# Fitting a nanobody to a RimI-like acetylase from Janthinobacterium

This site puts unlike chemistries side by side: acidic side chains, aromatic rings, an aliphatic patch and exposed backbone. A nanobody has to meet them all in a single pose. The target is a ribosomal protein S18 acetylase RimI-like enzyme from an unclassified Janthinobacterium, possibly just one domain of it.

Target sequence: MFLPDNLDSLHTYAAKLGSHALRCEAWVAQKLVGLIAIYCNDHGTRTAFISNVSVLPDWYNRGIATQLLARAIEEARLAGMHEIRLEVDQDNASAIGLYCKAGFGKVSGTAQSIFMQRCIRI

Starting nanobody: QVQLVESGGGLVQAGGSLRLSCTASGRTLSNYRMAWFRQAPGKEREFLATVRWSSGSTYYMDSVKGRFTISRDKGKNTVYLQMDSLKPEDTAVYYCTANHITNGLGKYWGQGTQVTVSS

Here is the predicted structure of the unmutated complex.
Amino acid sequence: MFLPDNLDSLHTYAAKLGSHALRCEAWVAQKLVGLIAIYCNDHGTRTAFISNVSVLPDWYNRGIATQLLARAIEEARLAGMHEIRLEVDQDNASAIGLYCKAGFGKVSGTAQSIFMQRCIRI
Amino acid sequence: QVQLVESGGGLVQAGGSLRLSCTASGRTLSNYRMAWFRQAPGKEREFLATVRWSSGSTYYMDSVKGRFTISRDKGKNTVYLQMDSLKPEDTAVYYCTANHITNGLGKYWGQGTQVTVSS
Repeated sequence: MFLPDNLDSLHTYAAKLGSHALRCEAWVAQKLVGLIAIYCNDHGTRTAFISNVSVLPDWYNRGIATQLLARAIEEARLAGMHEIRLEVDQDNASAIGLYCKAGFGKVSGTAQSIFMQRCIRI
Repeated sequence: QVQLVESGGGLVQAGGSLRLSCTASGRTLSNYRMAWFRQAPGKEREFLATVRWSSGSTYYMDSVKGRFTISRDKGKNTVYLQMDSLKPEDTAVYYCTANHITNGLGKYWGQGTQVTVSS
């Protein structure tokens, strides 16, 4: 199947939604296919929090989450954050692998989910 | 689609406590993250706390950590925000939200419930 807009037309954007809440969006042509929501409003700890990493199922395995994550890390850096934290299910080996490759490491967890964190270079 | 209805807001004196509830309907929440936000007059909406529906794991902004507790009751399909040691600065409309954590692109918002903390 030819992808109608090949991945070269994939664009990511950051949209600020108040109080340093950011959406990093991935678009293929006119279709929103993925997003990361990240909160950067904790200036006491300077720890950003990724609330979700979402890609539409028909668009899995095309590097979209990787590109979104790279953009979210840069936006957190620009917002003055020193660390990023997220939570992921223990059984989501694909997502855990993605986060490990992006420099995240496990910092805590339960039987069902773990928190992962990385530092941000200023 | 998920529908969210907040309740439990009201007037409370500084130092007091209040428990907000958010009841969800419309679909199974197993892959959802629930959160509380607030918006004070003239200010932008502010993220406060979140709970992962499946695990019950929580995360808090530093400004409310130790004073606010988010929790959920799967049997009642309800998320709570227990607010203790309330300050006038906590006066705001409080919103419950839900979003799918992996493959949904929308965020659901409740209508909000007013909390007013008098000095």

All structures here are modelled, and every verdict on binding is a prediction drawn from them, not a measurement. Numbering is sequential along each chain, with no antibody scheme. Substitutions are always in the nanobody, and each variant is built on and compared with the template, the best design up to that point.

## CDR2 and its neighbours

With tyrosine in place of Arg52 in CDR2, predicted binding deteriorates sharply. The arginine lies against the target's Glu87 and forms a salt bridge with its Asp89. The variant has no reliable pose to inspect, but a neutral ring cannot supply that charge pairing, which probably matters.

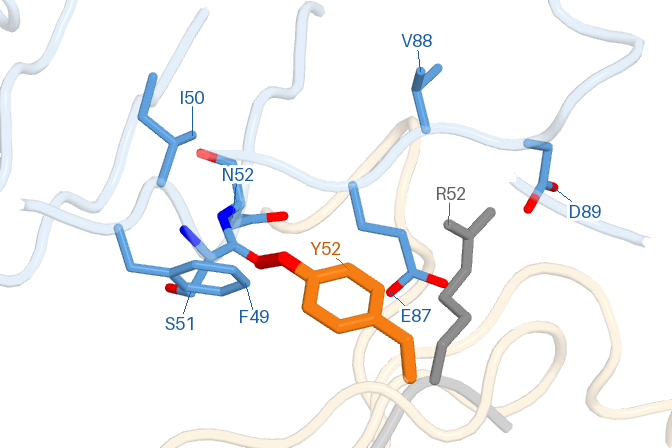
Tyrosine in place of Arg52 near the target's Glu87 and Asp89, with the old side chain gray, the new one orange and target residues blue. These views use one predicted model apiece and draw its polar contacts as dashes; the text goes by what most predictions agree on, which may be fewer bonds.

With arginine in place of Ser57 and phenylalanine in place of Leu105, binding is predicted to be far weaker than the template's. Ser57 hydrogen-bonds to the target's Glu87 and touches its Phe115, while Leu105 in CDR3 rests on the target's Leu32 to Leu35, Ser54 and Leu56. No dependable complex emerges, and either substitution could be responsible.

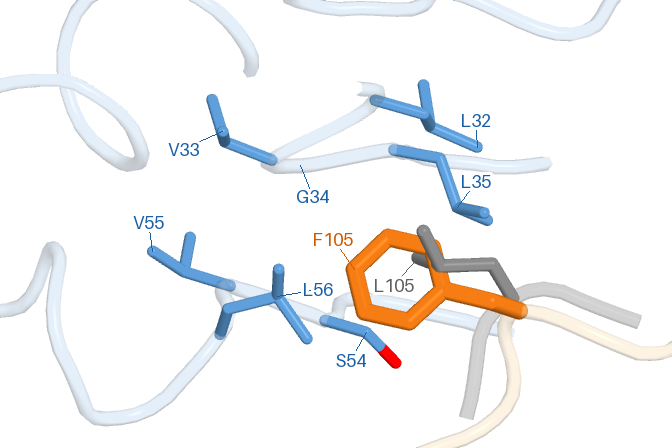
Phenylalanine in place of Leu105, beside the target's Leu32, Val33, Leu35 and Leu56.

Asparagine in place of Ser55, together with tryptophan in place of Ser57, sends predicted affinity steeply down. Both serines hydrogen-bond to the target's Glu87, and Ser55 also touches its Gln112. Changing both may disturb that arrangement, though the pose is too uncertain to tell.

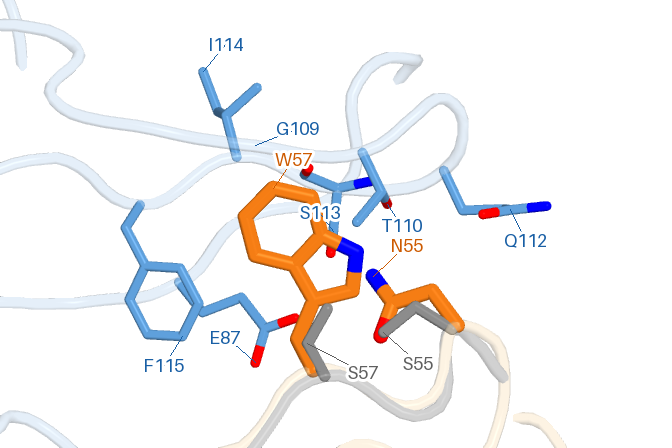
Asparagine in place of Ser55 and tryptophan in place of Ser57, laid onto the earlier design's pose near the target's Glu87, Gln112 and Phe115.

After tyrosine in place of Ser57 and leucine in place of Tyr59, modelled binding deteriorates greatly. The pair alters the serine's link to the target's Glu87 and removes a ring that lies against the target's Phe49, Arg85 and Phe115. Without a credible pose, the effects cannot be separated. The starting design remains the template.

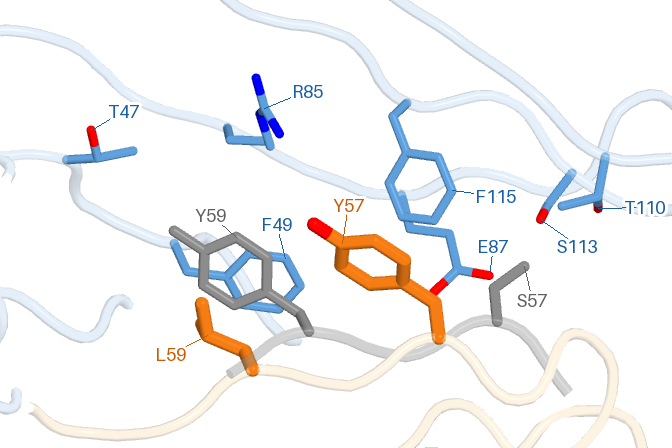
Tyrosine in place of Ser57 and leucine in place of Tyr59, near the target's Phe49, Arg85, Glu87 and Phe115.

## CDR3 and the strands it meets

With aspartate in place of His100, predicted binding is about the same as the template's. Either residue only grazes the target's Asn52 and Ser54, so the new charge seems to have little to act on. The template is unchanged.

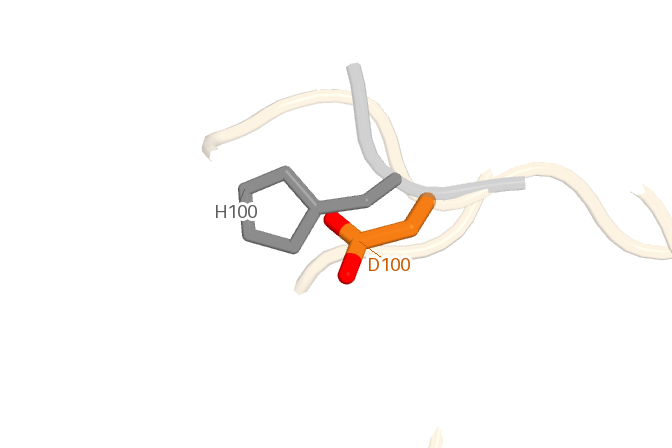
Aspartate in place of His100, with no target residue close enough to draw.

Aspartate in place of His100, now with tyrosine in place of Lys107, raises predicted affinity. Tyr107 keeps the hydrogen bond the lysine makes to the target's Tyr39 and adds nonpolar contact with the target's Leu17 and Ala37. Asp100 now makes backbone hydrogen bonds with the target's Asn52 and Ser54. Since aspartate alone makes no clear difference, the tyrosine probably drives the gain, although the two may cooperate. This variant becomes the template.

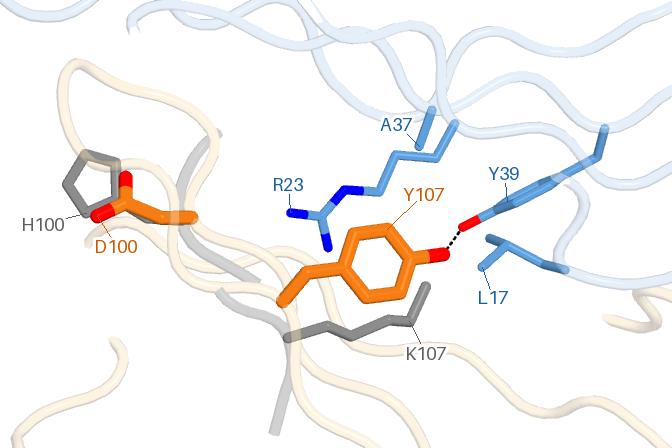
Tyrosine in place of Lys107 and aspartate in place of His100, with the target's Leu17, Arg23, Ala37 and Tyr39.

After tyrosine in place of Leu105 and glycine in place of Tyr107, predicted binding deteriorates severely, and no trustworthy pose remains. Glycine cannot reproduce the ring's contacts with the target's Leu17, Ala37 and Tyr39. Tyrosine may also fit poorly on the aliphatic patch under Leu105, but neither effect is isolated.

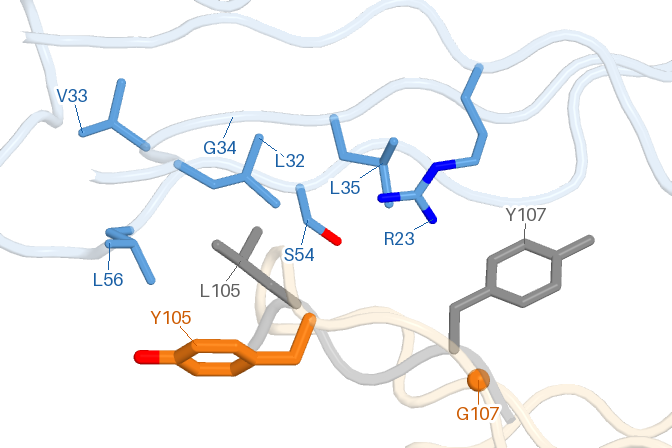
Tyrosine in place of Leu105 and glycine in place of Tyr107, with the target's Arg23, Leu32, Leu35 and Leu56.

With valine in place of Ile101 and leucine in place of Tyr107, binding is expected to be weaker than the template's. Ile101 sits against the target's Asn52, which valine merely brushes. Leu107 has no hydroxyl for the target's Tyr39 and only skims its Leu17 and Arg23. Both positions loosen, so both may contribute.

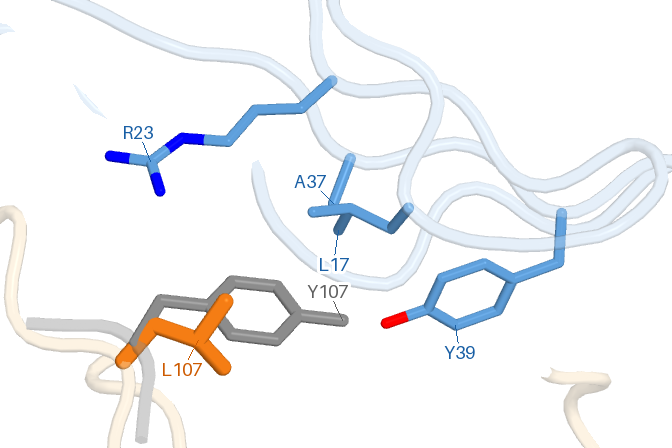
Leucine in place of Tyr107, near the target's Leu17, Arg23, Ala37 and Tyr39.

Leucine in place of Arg33 in CDR1, with tryptophan in place of Asn103, lowers predicted affinity drastically. Arg33 pairs with the target's Glu87, lies on its Phe49 and hydrogen-bonds to its Ser51 backbone, while Asn103 touches the target's Pro57. Losing the salt bridge is a plausible cause, but so is the bulk of tryptophan, and the variant yields no settled pose.

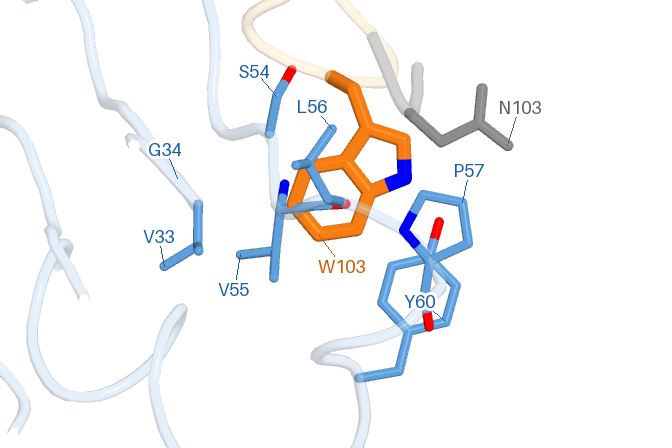
Tryptophan in place of Asn103, laid onto the earlier design's pose near the target's Val55, Leu56, Pro57 and Tyr60.

After arginine in place of Asp100, modelled binding deteriorates. The backbone hydrogen bonds with the target's Asn52 and Ser54 survive, but the nanobody's Asn103 leaves the target's Pro57 and its Gly104 loses a bond to Ser54. The long, positive side chain may act indirectly by shifting CDR3.

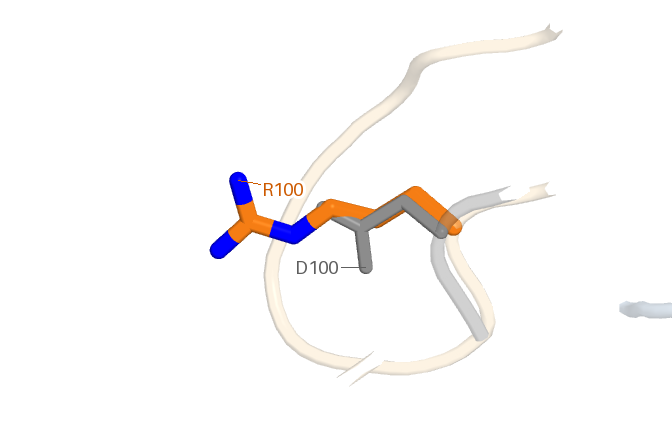
Arginine in place of Asp100, with no target residue near enough to show.

## The acidic, aromatic and aliphatic patches

With tyrosine in place of Arg52, this time on the template carrying Asp100 and Tyr107, predicted binding is far weaker. The salt bridge to the target's Asp89 is forfeited and the pose is again unresolved. The CDR3 substitutions apparently cannot compensate.

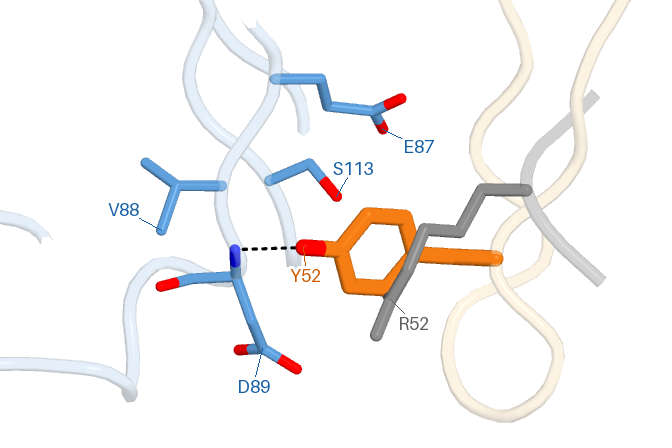
Tyrosine in place of Arg52, beside the target's Glu87, Val88, Asp89 and Ser113.

Histidine in place of Tyr59 brings predicted affinity down. Tyrosine spans the target's Phe49, Arg85 and Phe115, whereas histidine reaches only Phe49. The smaller, more polar ring seems to cover too little of this patch.

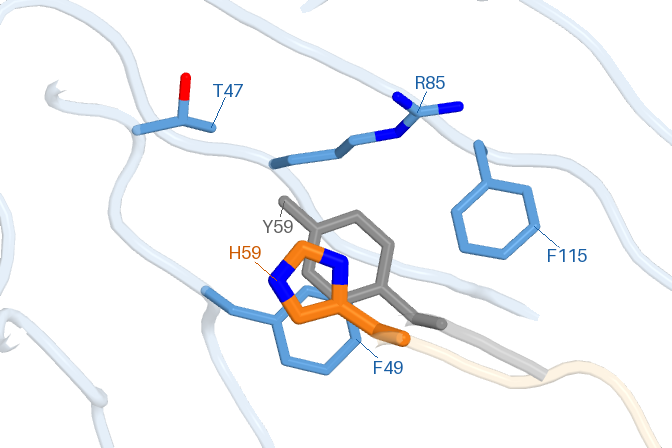
Histidine in place of Tyr59, with the target's Thr47, Phe49, Arg85 and Phe115.

After valine in place of Leu105, predicted binding remains comparable. Valine gives up the target's Val33 and Ser54 but stays on its Leu32, Gly34, Leu35 and Leu56. A shorter branched side chain appears sufficient here. The template keeps leucine.

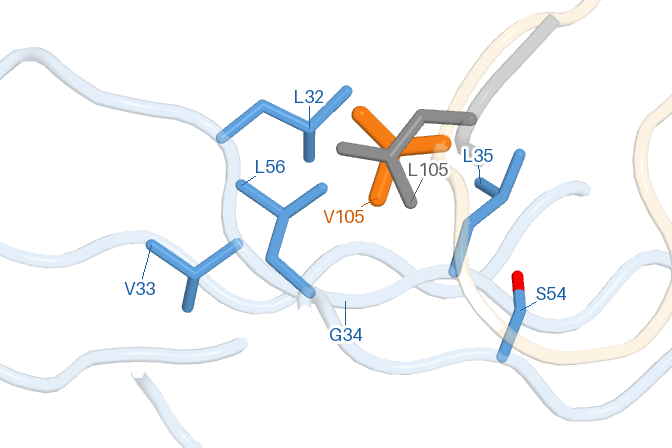
Valine in place of Leu105, against the target's Leu32, Gly34, Leu35 and Leu56.

## Around the target's Glu87

With tyrosine in place of Ser57 as the only substitution, binding is predicted to be stronger than the template's. The serine's hydrogen bond to the target's Glu87 gives way to a ring lying against the target's Phe49, Glu87 and Phe115. The nanobody's Arg52 gains a salt bridge to Glu87 and its framework reaches the target's Leu17, while Arg33 lets go of the target's Ser51.

Better coverage of the two phenylalanines probably helps. The result also suggests that leucine at position 59 was the liability in the earlier pair, although the template was different then. This variant becomes the template.

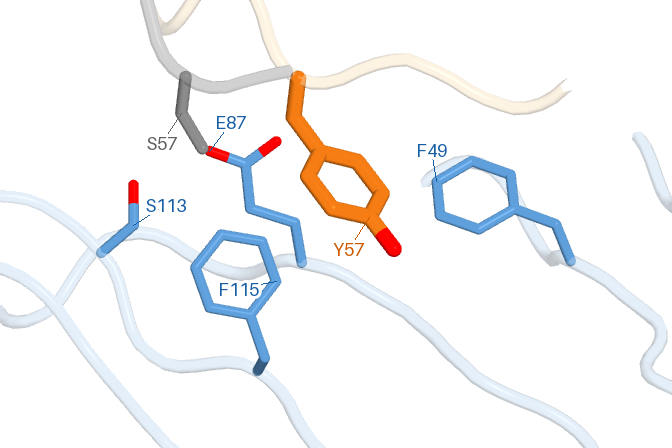
Tyrosine in place of Ser57, with the target's Phe49, Glu87, Ser113 and Phe115.

Tyrosine in place of Arg52, combined with valine in place of Asn103, sends predicted affinity far down. Arg52 now pairs with both Glu87 and Asp89 of the target, and Asn103 touches the target's Pro57. No convincing pose forms. Tyrosine at 52 does this alone on earlier templates, so little can be learned about the valine.

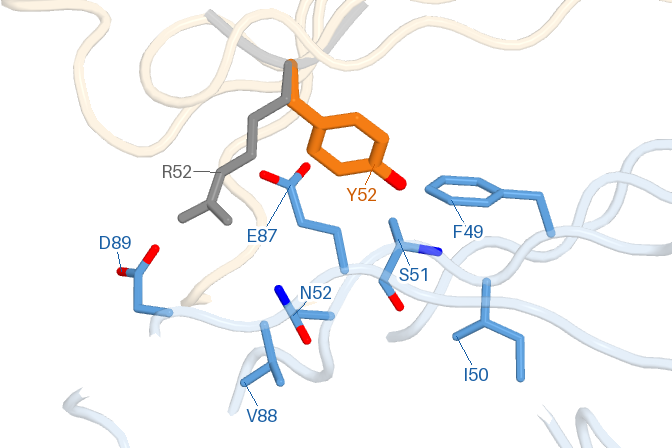
Tyrosine in place of Arg52, laid onto the earlier design's pose near the target's Phe49, Glu87 and Asp89.

After isoleucine in place of Arg52 and lysine in place of Gly104, predicted binding deteriorates heavily and the pose is indeterminate. Isoleucine offers the target's Glu87 and Asp89 no charge. Lysine adds a long side chain where glycine just grazes the target's Ser54, and may carry a cost of its own.

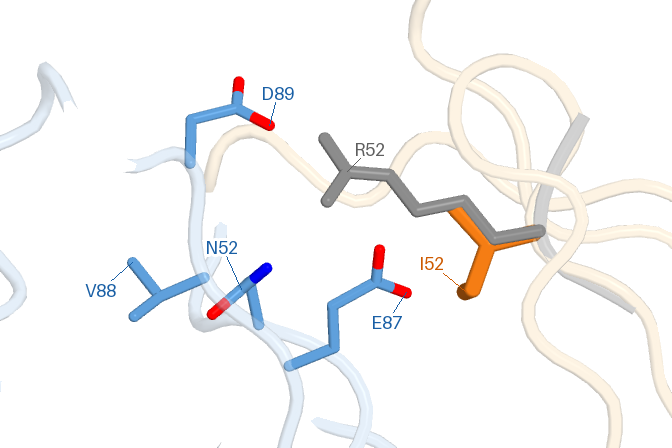
Isoleucine in place of Arg52, laid onto the earlier design's pose beside the target's Asn52, Glu87 and Asp89.

With glycine in place of Arg52, expected binding is weaker than the template's. The complex still forms in the model, but position 52 loses its salt bridges and makes no consistent target contact. The drop is smaller than with tyrosine, which suggests that losing the charge is costly and that a bulky neutral replacement adds a further penalty. The template keeps arginine.

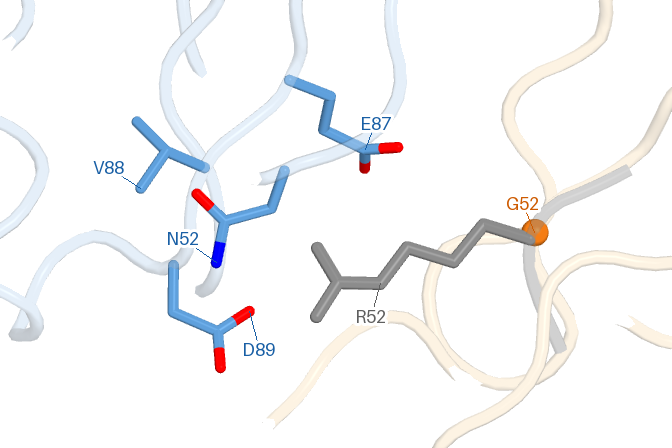
Glycine in place of Arg52, near the target's Asn52, Glu87, Val88 and Asp89.

## The whole interface

The best design carries tyrosine in place of Ser57, aspartate in place of His100 and tyrosine in place of Lys107. It is predicted to bind far better than the starting nanobody, with a confidently modelled interface.

Final nanobody: QVQLVESGGGLVQAGGSLRLSCTASGRTLSNYRMAWFRQAPGKEREFLATVRWSSGYTYYMDSVKGRFTISRDKGKNTVYLQMDSLKPEDTAVYYCTANDITNGLGYYWGQGTQVTVSS

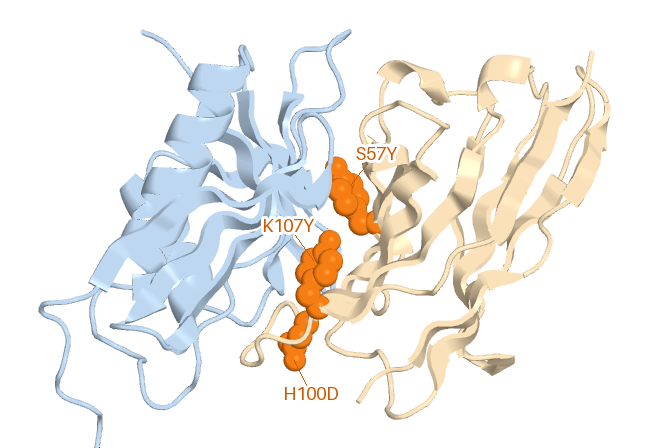
The final complex, with the target pale blue, the nanobody pale orange and side chains that differ from the start as orange spheres.

In this model some contacts shift. Tyr59 stays on the target's Phe49 and also hydrogen-bonds to backbone around its Tyr39 to Asp42 and Thr47, while Tyr107 lies on the target's Leu17 and Arg23. The framework's Glu44 and Lys65 pair with the target's Lys16 and Asp42 respectively, though no variant tests them.

The predictions favor positive charge facing the target's Glu87 and Asp89, above all arginine at nanobody position 52. Arg33 also pairs with Glu87, but is never changed alone. They favor tyrosines at 57 and 59 around the target's Phe49, tyrosine at 107 against its Leu17, and a branched aliphatic residue, leucine or valine, at 105 on its Leu32, Leu35 and Leu56. Position 100 binds through backbone and accepts aspartate.

They disfavor neutral replacements for Arg52, especially tyrosine, as well as histidine at 59 and arginine at 100. Aromatic rings at 105, arginine or tryptophan at 57, and leucine or glycine at 107 also warrant caution, although each fares poorly only in combination with another substitution.